The target was an oxidoreductase of the SDR family: MKSSGDLTMETNVKGVFLCCKYTIPAMIASGGGSIVNISSQSGLRGVGYSVPYAVSKAGVIHMTTVAAAQYTAQGVRVNCIAPGGVDTPQMRGSTASAEVFIDRNDSHPMGRVGTADEIANLVLWLASDEASYVSGSTYNIDGGAMALAR

The starting design was a 67-residue minibinder: MSLREQIRELRRAIMNGEPVPPKALRDHPGEKPIVIISAPYFDSLDGEDDLDEAVRANAREVAEELR

The predicted pose of the binder on its target:
């Protein structure tokens, strides 16, 4: 049996990979589309949480690039967002790695976490024709947190 | 429910600690679909003996939603 860290990396990366693998052919048959992967700021910043979770989220970010390289020409754009200040249900089995990051309002230059509407606005834009030239990118949506020098 | 509202509810569910599986969405039939894959959802599957099957079942469900 693999360790918990191995299972975590396998699950996160494999899950996103398989979802892309199974959905992209159907999207192409539907005339194209847009995939938005939701990762985490932990995939962009070295936090003190569980290494497997942080590394797996980085894997999702890079997989976005790979999928975009392979499928953009067939009408499927693939992008990723990396929210700051949110992550709660997945923490039940790995609580220490995500909690410090989620509840730290003072680590965001805007002084707060983002709202569901703010996240939805970015996803809608990435899905829209206004973003027609955008594929393979990852977007911080973190109230400026990634811009801070530590 | 509009696409904006669907995405808002999905994000709200994530913020409320709910496991949110991957989703296929579109505003109207015939429009290009949007597939949203929440990597944190897969964290909730840690420790499952049938991990491969659970992941594959979710992926197939999303593909069926595109129909």
């Amino acid at each position: 049996m693999k360790s918990s860290g191995d299972l975590t990396m396998e699950t996160n990366v494999k899950g996103v990979f398989l979802c892309c693998k199974y959905t992209i052919p159907a999207m192409i048959a539907s005339g194209g589309g847009s995939i938005v992967n939701i990762s985490s700021q932990s995939g962009l910043r070295g936090v003190g949480y569980s290494v497997p979770y942080a590394v797996s989220k980085a894997g999702v970010i890079h997989m976005t690039t790979v999928a975009a390289a392979q499928y953009t020409a067939q009408g499927v754009r693939v992008n990723c967002i990396a929210p700051g200040g949110v992550d709660t249900p997945q923490m039940r089995g790995s609580t220490a790695s995500a909690e410090v990051f989620i509840d730290r309002n003072d680590s965001h230059p805007m002084g707060r976490v983002g709202t569901a509407d703010e996240i939805a606005n970015l996803v809608l834009w990435l899905a829209s024709d206004e973003a027609s030239y955008v594929s393979g990118s990852t977007y911080n949506i973190d109230g400026g947190a990634m811009a801070l020098a530590r | 429910m509009s696409l904006r509202e669907q995405i808002r509810e999905l994000r709200r569910a994530i913020m409320n600690g709910e496991p949110v599986p991957p989703k296929a969405l579109r505003d109207h039939p015939g429009e290009k679909p949007i597939v949203i894959i929440s990597a944190p959802y897969f964290d909730s599957l840690d420790g499952e003996d049938d991990l491969d099957e659970a992941v594959r079942a979710n992926a197939r469900e999303v593909a069926e939603e595109l129909r």

The site had three parts. Target strand residues S34 to I38 paired with a strand of the binder. On one side, the target helix carrying A116 to A127 met the binder's first helix. On the other, the target helix running from T11 to S30 met its second and third helices, with target Y53 and K57 nearby.

All structures and effects on binding described here were computed, not measured. Each mutant was made from the incumbent, the best design so far, and compared with it. Mutated positions always belong to the binder, and the residues they contact belong to the target.

## Mutant 1: S38D and P40D

S38, on the binder's strand, only grazed target I38, while P40, in the second helix, rested against K57. Predicted affinity increased, and both mutations were kept. D38 packed on I38, and D40 formed a salt bridge with K57 and a hydrogen bond to Y53. An acid suits those neighbours, but the gain could equally have come from D38 or from removing the proline.

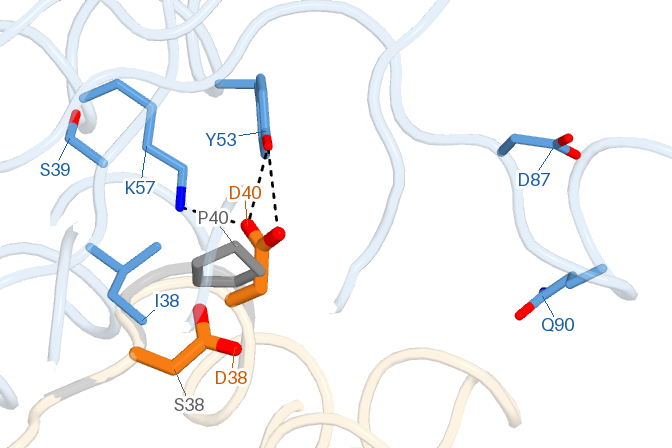
P40D and S38D near target I38, Y53 and K57, with old side chains gray, new ones orange and target residues blue. The close-ups each come from a single predicted structure, whose polar contacts are dashed; the text follows the consensus of the predictions, so the two can differ.

## Mutant 2: V35F, D43R and R56W

Strand residue V35 lay against target T23 and M27, D43 hydrogen-bonded to N12, and R56 in the third helix touched L18. The combination decreased predicted affinity and was dropped. F35 additionally reached target I35 and W56 reached Y22, but R43 lost the hydrogen bonds to N12. That loss, or a positive charge near target K57, may have outweighed the added packing.

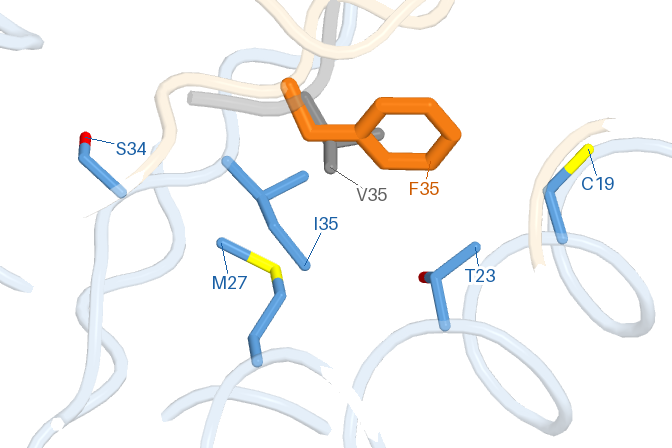
V35F beside target T23, M27 and I35.

## Mutant 3: I37E

I37 packed on target V16 and C19 while its backbone paired with V36 and I38. With glutamate there, predicted affinity decreased, so the incumbent stood. The backbone bonds and the C19 contact survived, but the V16 contact disappeared. A carboxylate is costly to strip of water, and this nonpolar patch probably offered little in return.

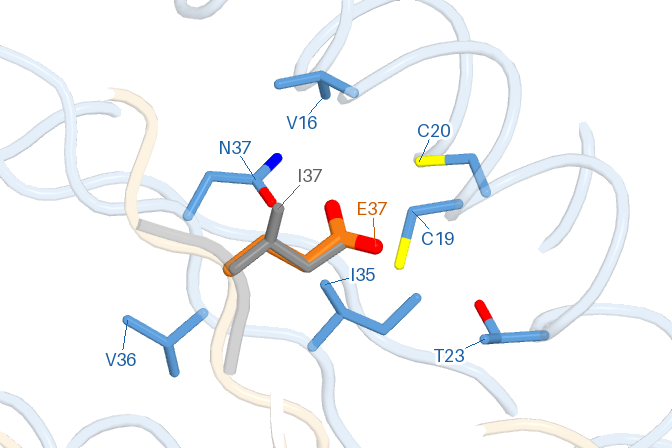
I37E among target V16, C19 and V36.

## Mutant 4: M15I and V55Q

M15, in the first helix, touched target A116, and V55, in the third, touched L18. Predicted affinity was essentially unchanged, and neither mutation was retained. I15 added V86, while Q55 left L18 to pack on K14 and hydrogen-bond to the backbone of E10 and T11. Binder D43 lost its backbone bond to N12, so gains and losses may have cancelled.

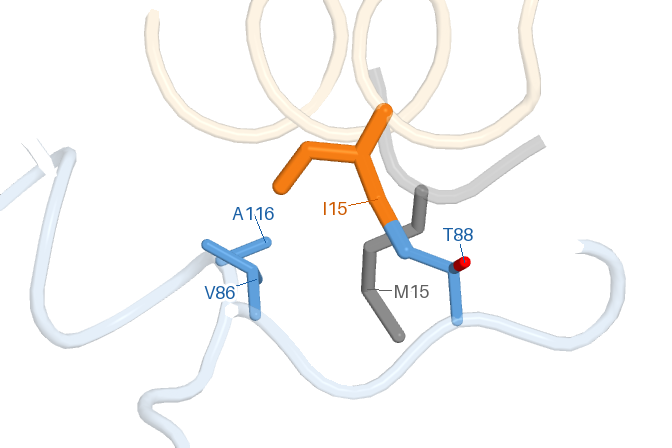
M15I near target V86, T88 and A116, with the old binder laid onto the new pose.

## Mutant 5: R26K, P33E and F42E

Loop residue R26 brushed target S30. P33, just before the strand, packed on M27 and S30 and made a backbone bond with S34, while F42 covered T11, G15 and V16. Predicted affinity decreased sharply, and the mutant was discarded. No reliable binding arrangement emerged, so its contacts could not be read. Replacing two nonpolar residues with acids was a likelier cause than the conservative R26K.

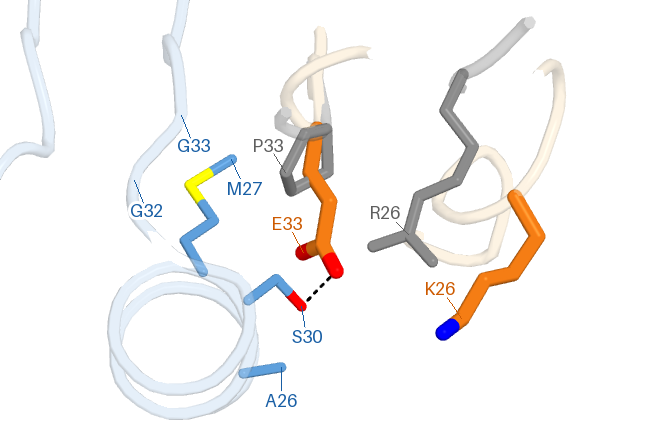
P33E and R26K near target A26, M27 and S30.

## Mutant 6: A39F and L66M

A39, at the start of the second helix, touched target K57 and made a backbone bond with I38. L66, near the binder's end, lay on T23 and A26. This pair lowered predicted affinity and was set aside. F39 reached V16, N37 and V60, and M66 shifted to A26 and M27. However, binder I37 lost V16 and binder V62 lost T23, suggesting that the new side chains displaced existing packing.

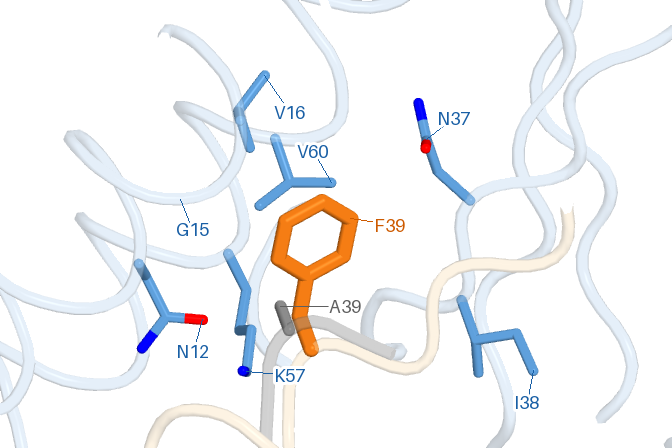
A39F among target V16, N37, K57 and V60.

## Mutant 7: V35I

V35 packed on target T23 and M27, with backbone bonds to S34 and V36. Predicted affinity held about level, and valine stayed. Isoleucine preserved all those contacts, and binder I37 gained one with target I35. Both side chains are beta-branched and comfortable in strands, which probably made them interchangeable.

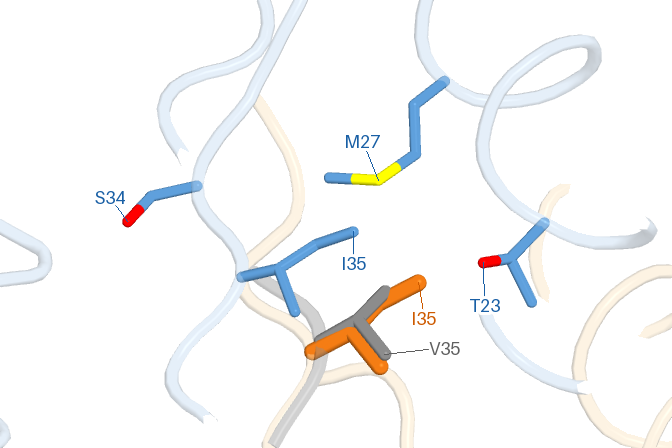
V35I beside target T23, M27, S34 and I35.

## Mutant 8: R8F

R8, in the first helix, had formed a salt bridge with target D117 in the starting design but had no consistent contact in the incumbent. Phenylalanine increased predicted affinity and was carried forward. Its ring lay across D117, A120 and N121, although binder V55 lost L18. The small side chain of target A120 likely left room for a flat ring to cover the helix surface.

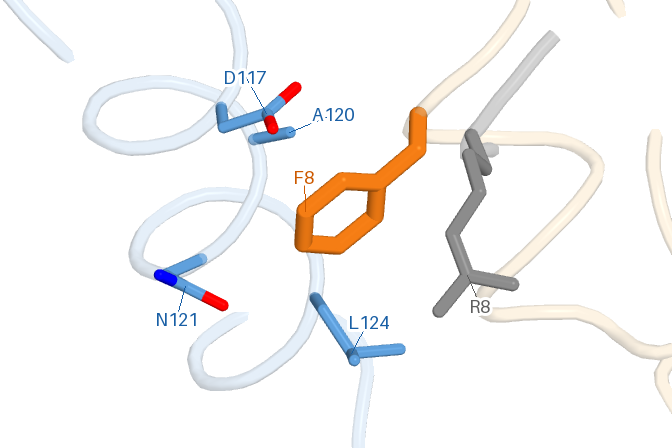
R8F against target D117, A120 and N121.

## Mutant 9: K32L, P33E and L66N

K32 lay along target G31 and G32, P33 against M27 and S30, and L66 against T23 and A26. A large decrease in predicted affinity ruled this mutant out. Like mutant 5, it could not be placed on the target with confidence. Their shared P33E was a natural suspect, since proline may shape the entry into the strand, but it was never tested alone.

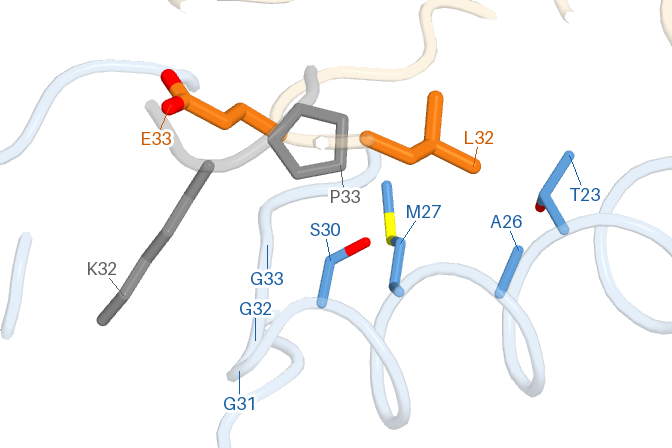
P33E and K32L near target M27, S30, G31 and G32.

## Mutant 10: E9A and R56K

E9, in the first helix, had no lasting target contact. R56 packed on L18 but sat close to the like charge of K14. Predicted affinity rose, making this mutant the incumbent. K56 kept L18 and was no longer close to K14, while A9 remained out of contact. Reduced repulsion may have helped, as may alanine's preference for helices.

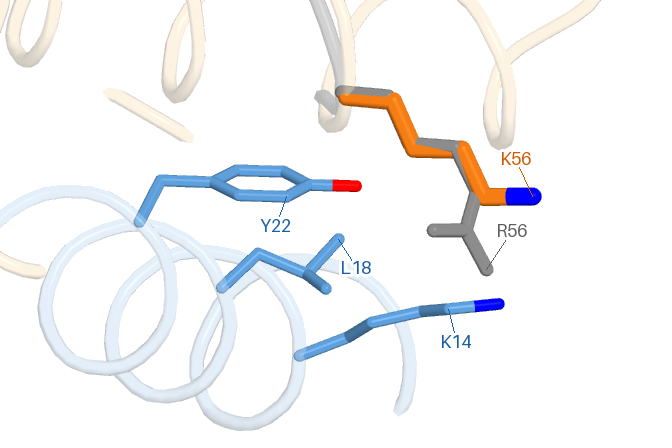
R56K near target K14, L18 and Y22.

## Mutant 11: A39M, L51M and V55A

A39 touched target K57 and bonded to the I38 backbone. In the third helix, L51 packed on L7 and T11, and V55 on K14. Predicted affinity fell steeply, and the incumbent remained. M39 pressed among N12, S39, S56, K57 and V60, M51 kept the leucine's partners, and A55 scarcely reached the target. Crowding at binder position 39 would fit mutant 6 too, though lost packing at 55 could also have contributed.

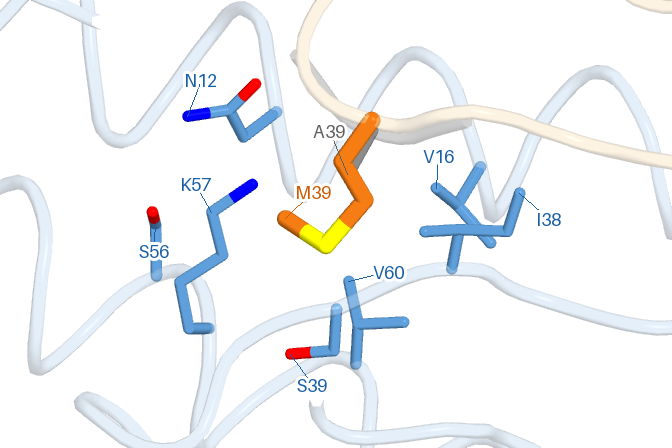
A39M among target N12, S39, S56, K57 and V60.

## Mutant 12: R11M, D43S and D52E

R11, in the first helix, lay against target A116, I119 and A120. D43 hydrogen-bonded to N12, and D52 formed a salt bridge with K14. Together the mutations increased predicted affinity, and all were adopted. M11 packed on I38, A120 and V123, while binder M15 gained P83 and I119. S43 still bonded to N12, and E52 exchanged the salt bridge for packing on L18 and a hydrogen bond to Y22. Methionine plausibly suited its nonpolar pocket better than arginine, but its share of the gain was unknown.

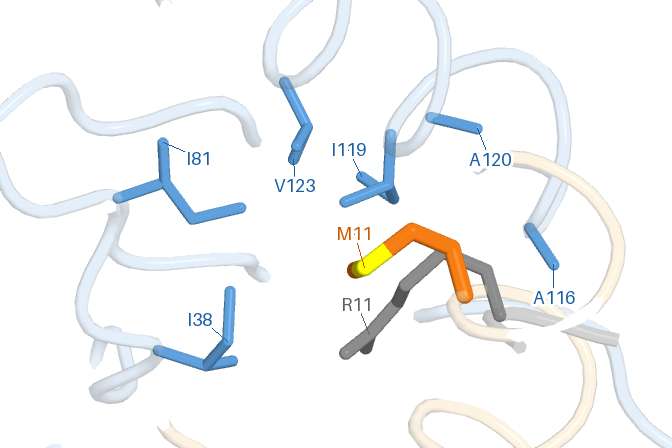
R11M among target I38, I119, A120 and V123.

## Mutant 13: V35I

In the new incumbent, V35 packed only on target M27 and kept its backbone bonds to S34 and V36. Again, predicted affinity barely moved, and the mutation was not kept. Isoleucine reproduced the same contacts, so its extra carbon apparently found nothing useful to do.

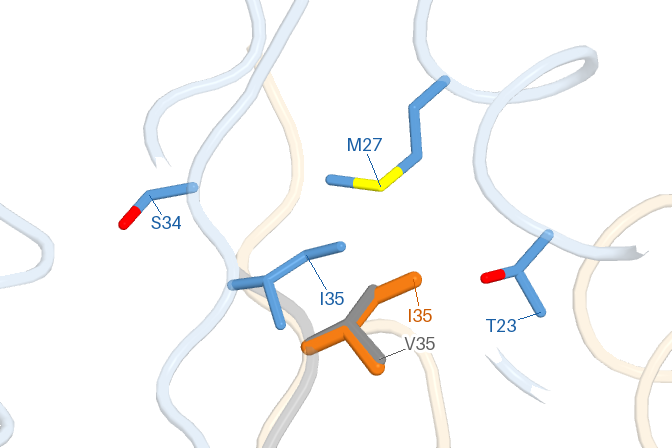
V35I near target T23, M27 and S34.

## Mutant 14: I34V, V35I and V62I

On the strand, I34 touched target A127 and V35 touched M27. V62, in the third helix, touched T23. An increase in predicted affinity carried all three mutations forward. V34 added target S34, while I35 and I62 kept the same partners. Because V35I alone had been neutral, the gain probably involved the other mutations or the combination, though the contacts explained little of it.

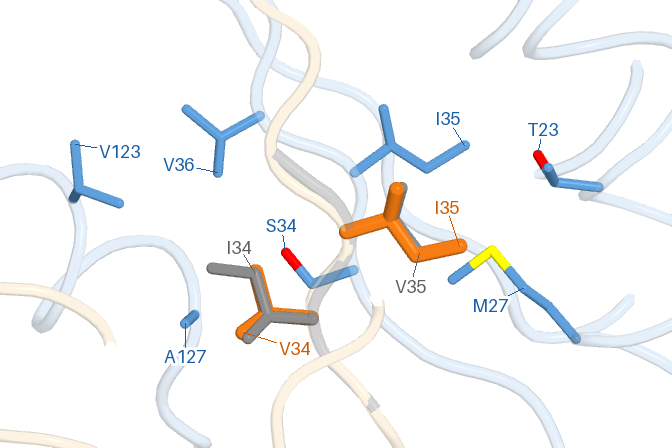
V35I and I34V near target M27, S34 and A127.

## Mutant 15: I7V, A13R and D46E

I7, in the first helix, packed on target A120, V123 and L124. Neither A13 nor loop residue D46 made steady contact. Predicted affinity stayed much the same, as did the incumbent. V7 held the same patch, R13 found no partner, E46 touched target L7, and binder L3 regained L124. The patch seemed to accept a slightly smaller hydrophobic side chain.

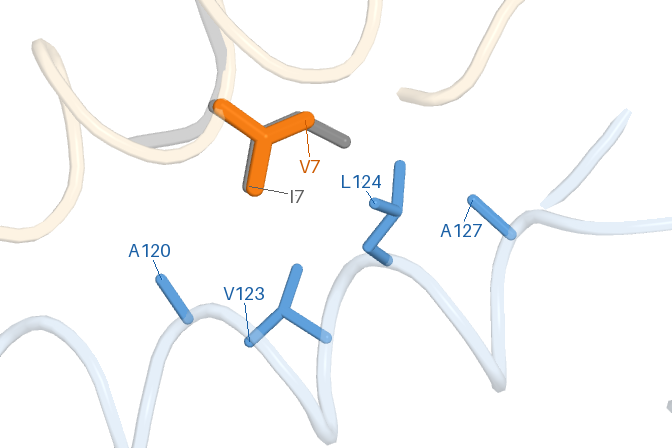
I7V against target A120, V123 and L124.

## Mutant 16: I7V and D46E

This mutant left A13 alone, changing only I7, on the target's A120, V123 and L124 patch, and the unengaged D46. No appreciable change in predicted affinity followed, and neither mutation was kept. V7 again held the patch, but E46 made no steady contact. Both A13R and the earlier touch on target L7 therefore looked unimportant.

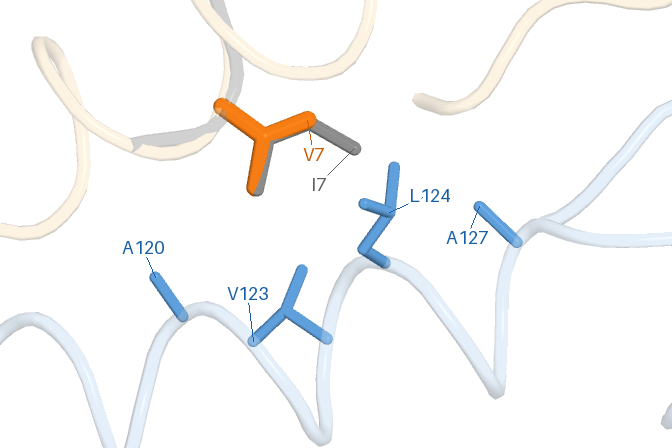
I7V beside target A120, V123, L124 and A127.

## Mutant 17: R12I, I35F and I36Y

R12 packed on target A116 and formed a salt bridge with D117. On the binder's strand, I35 touched M27, and I36 packed on I38 and V123. Predicted affinity decreased greatly, and the mutant was rejected. I12 lost the salt bridge, and although F35 added T23 and target I35, Y36 only skimmed V36. Binder A39 also lost its backbone bond to I38, suggesting that the aromatic rings disturbed the strand pairing.

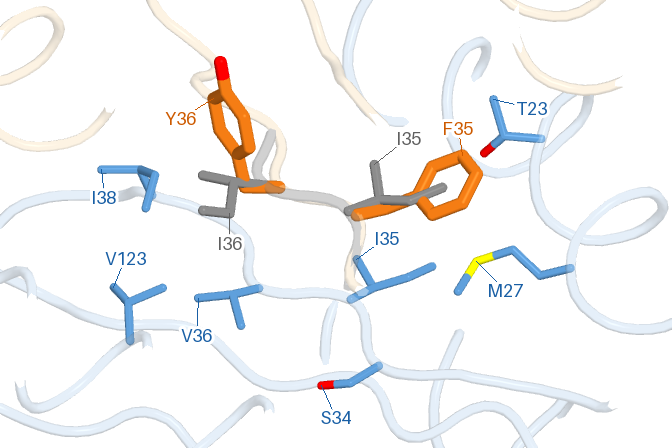
I35F and I36Y near target M27, V36, I38 and V123.

## Mutant 18: D40G and E48V

D40 bonded to target Y53 and K57, while loop residue E48 had no regular partner. Predicted affinity was about the same, so the incumbent was retained. G40 gave up both interactions, V48 remained unengaged, and binder A39 gained V60. Unless something compensated, the D40 salt bridge contributed less than its appearance in mutant 1 suggested.

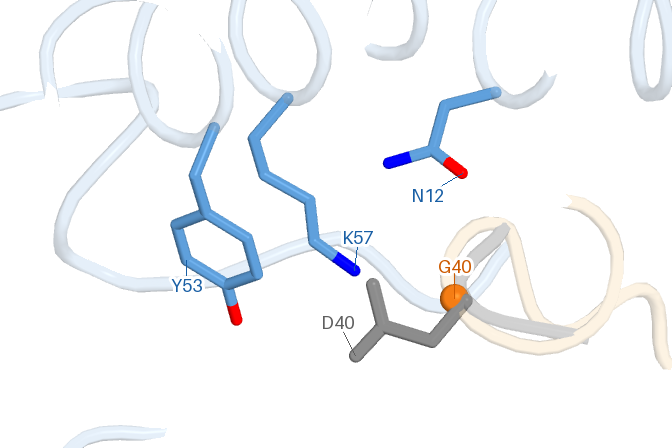
D40G near target N12, Y53 and K57.

## What the target wanted

The best design overall was mutant 14, with predicted affinity far above the start and a confidently modelled interface: MSLREQIFALMRAIMNGEPVPPKALRDHPGEKPVIIIDADYFSSLDGEDDLEEAVKANAREIAEELR

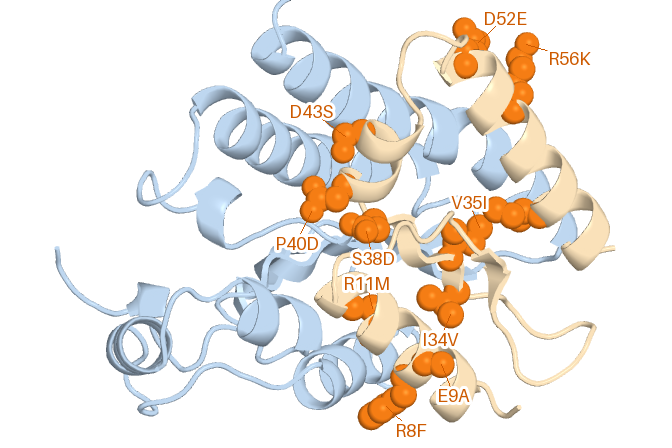
The final complex, with the target pale blue, the binder pale orange and side chains that differ from the start as orange spheres.

The predictions favored an intact binder strand paired with target S34 to I38, carrying valine or isoleucine at binder positions 34 to 37. In the first helix, they favored nonpolar residues at 7, 11 and 15 over target A116 to L124, and phenylalanine at 8, the only gain traced to a single mutation. On the other flank, binder F42 covered target G15 and V16, while E52, V55, K56, A59, I62 and L66 lined the helix from L18 to M27.

Polar contacts were less decisive: the best design held salt bridges from binder R12 and D40, but the latter appeared dispensable. The clearest thing to avoid was an acid at binder position 37. Bulk at 39, aromatics at 35 or 36, and glutamate at 33 or 42 also accompanied lower predicted affinity, though always alongside other mutations.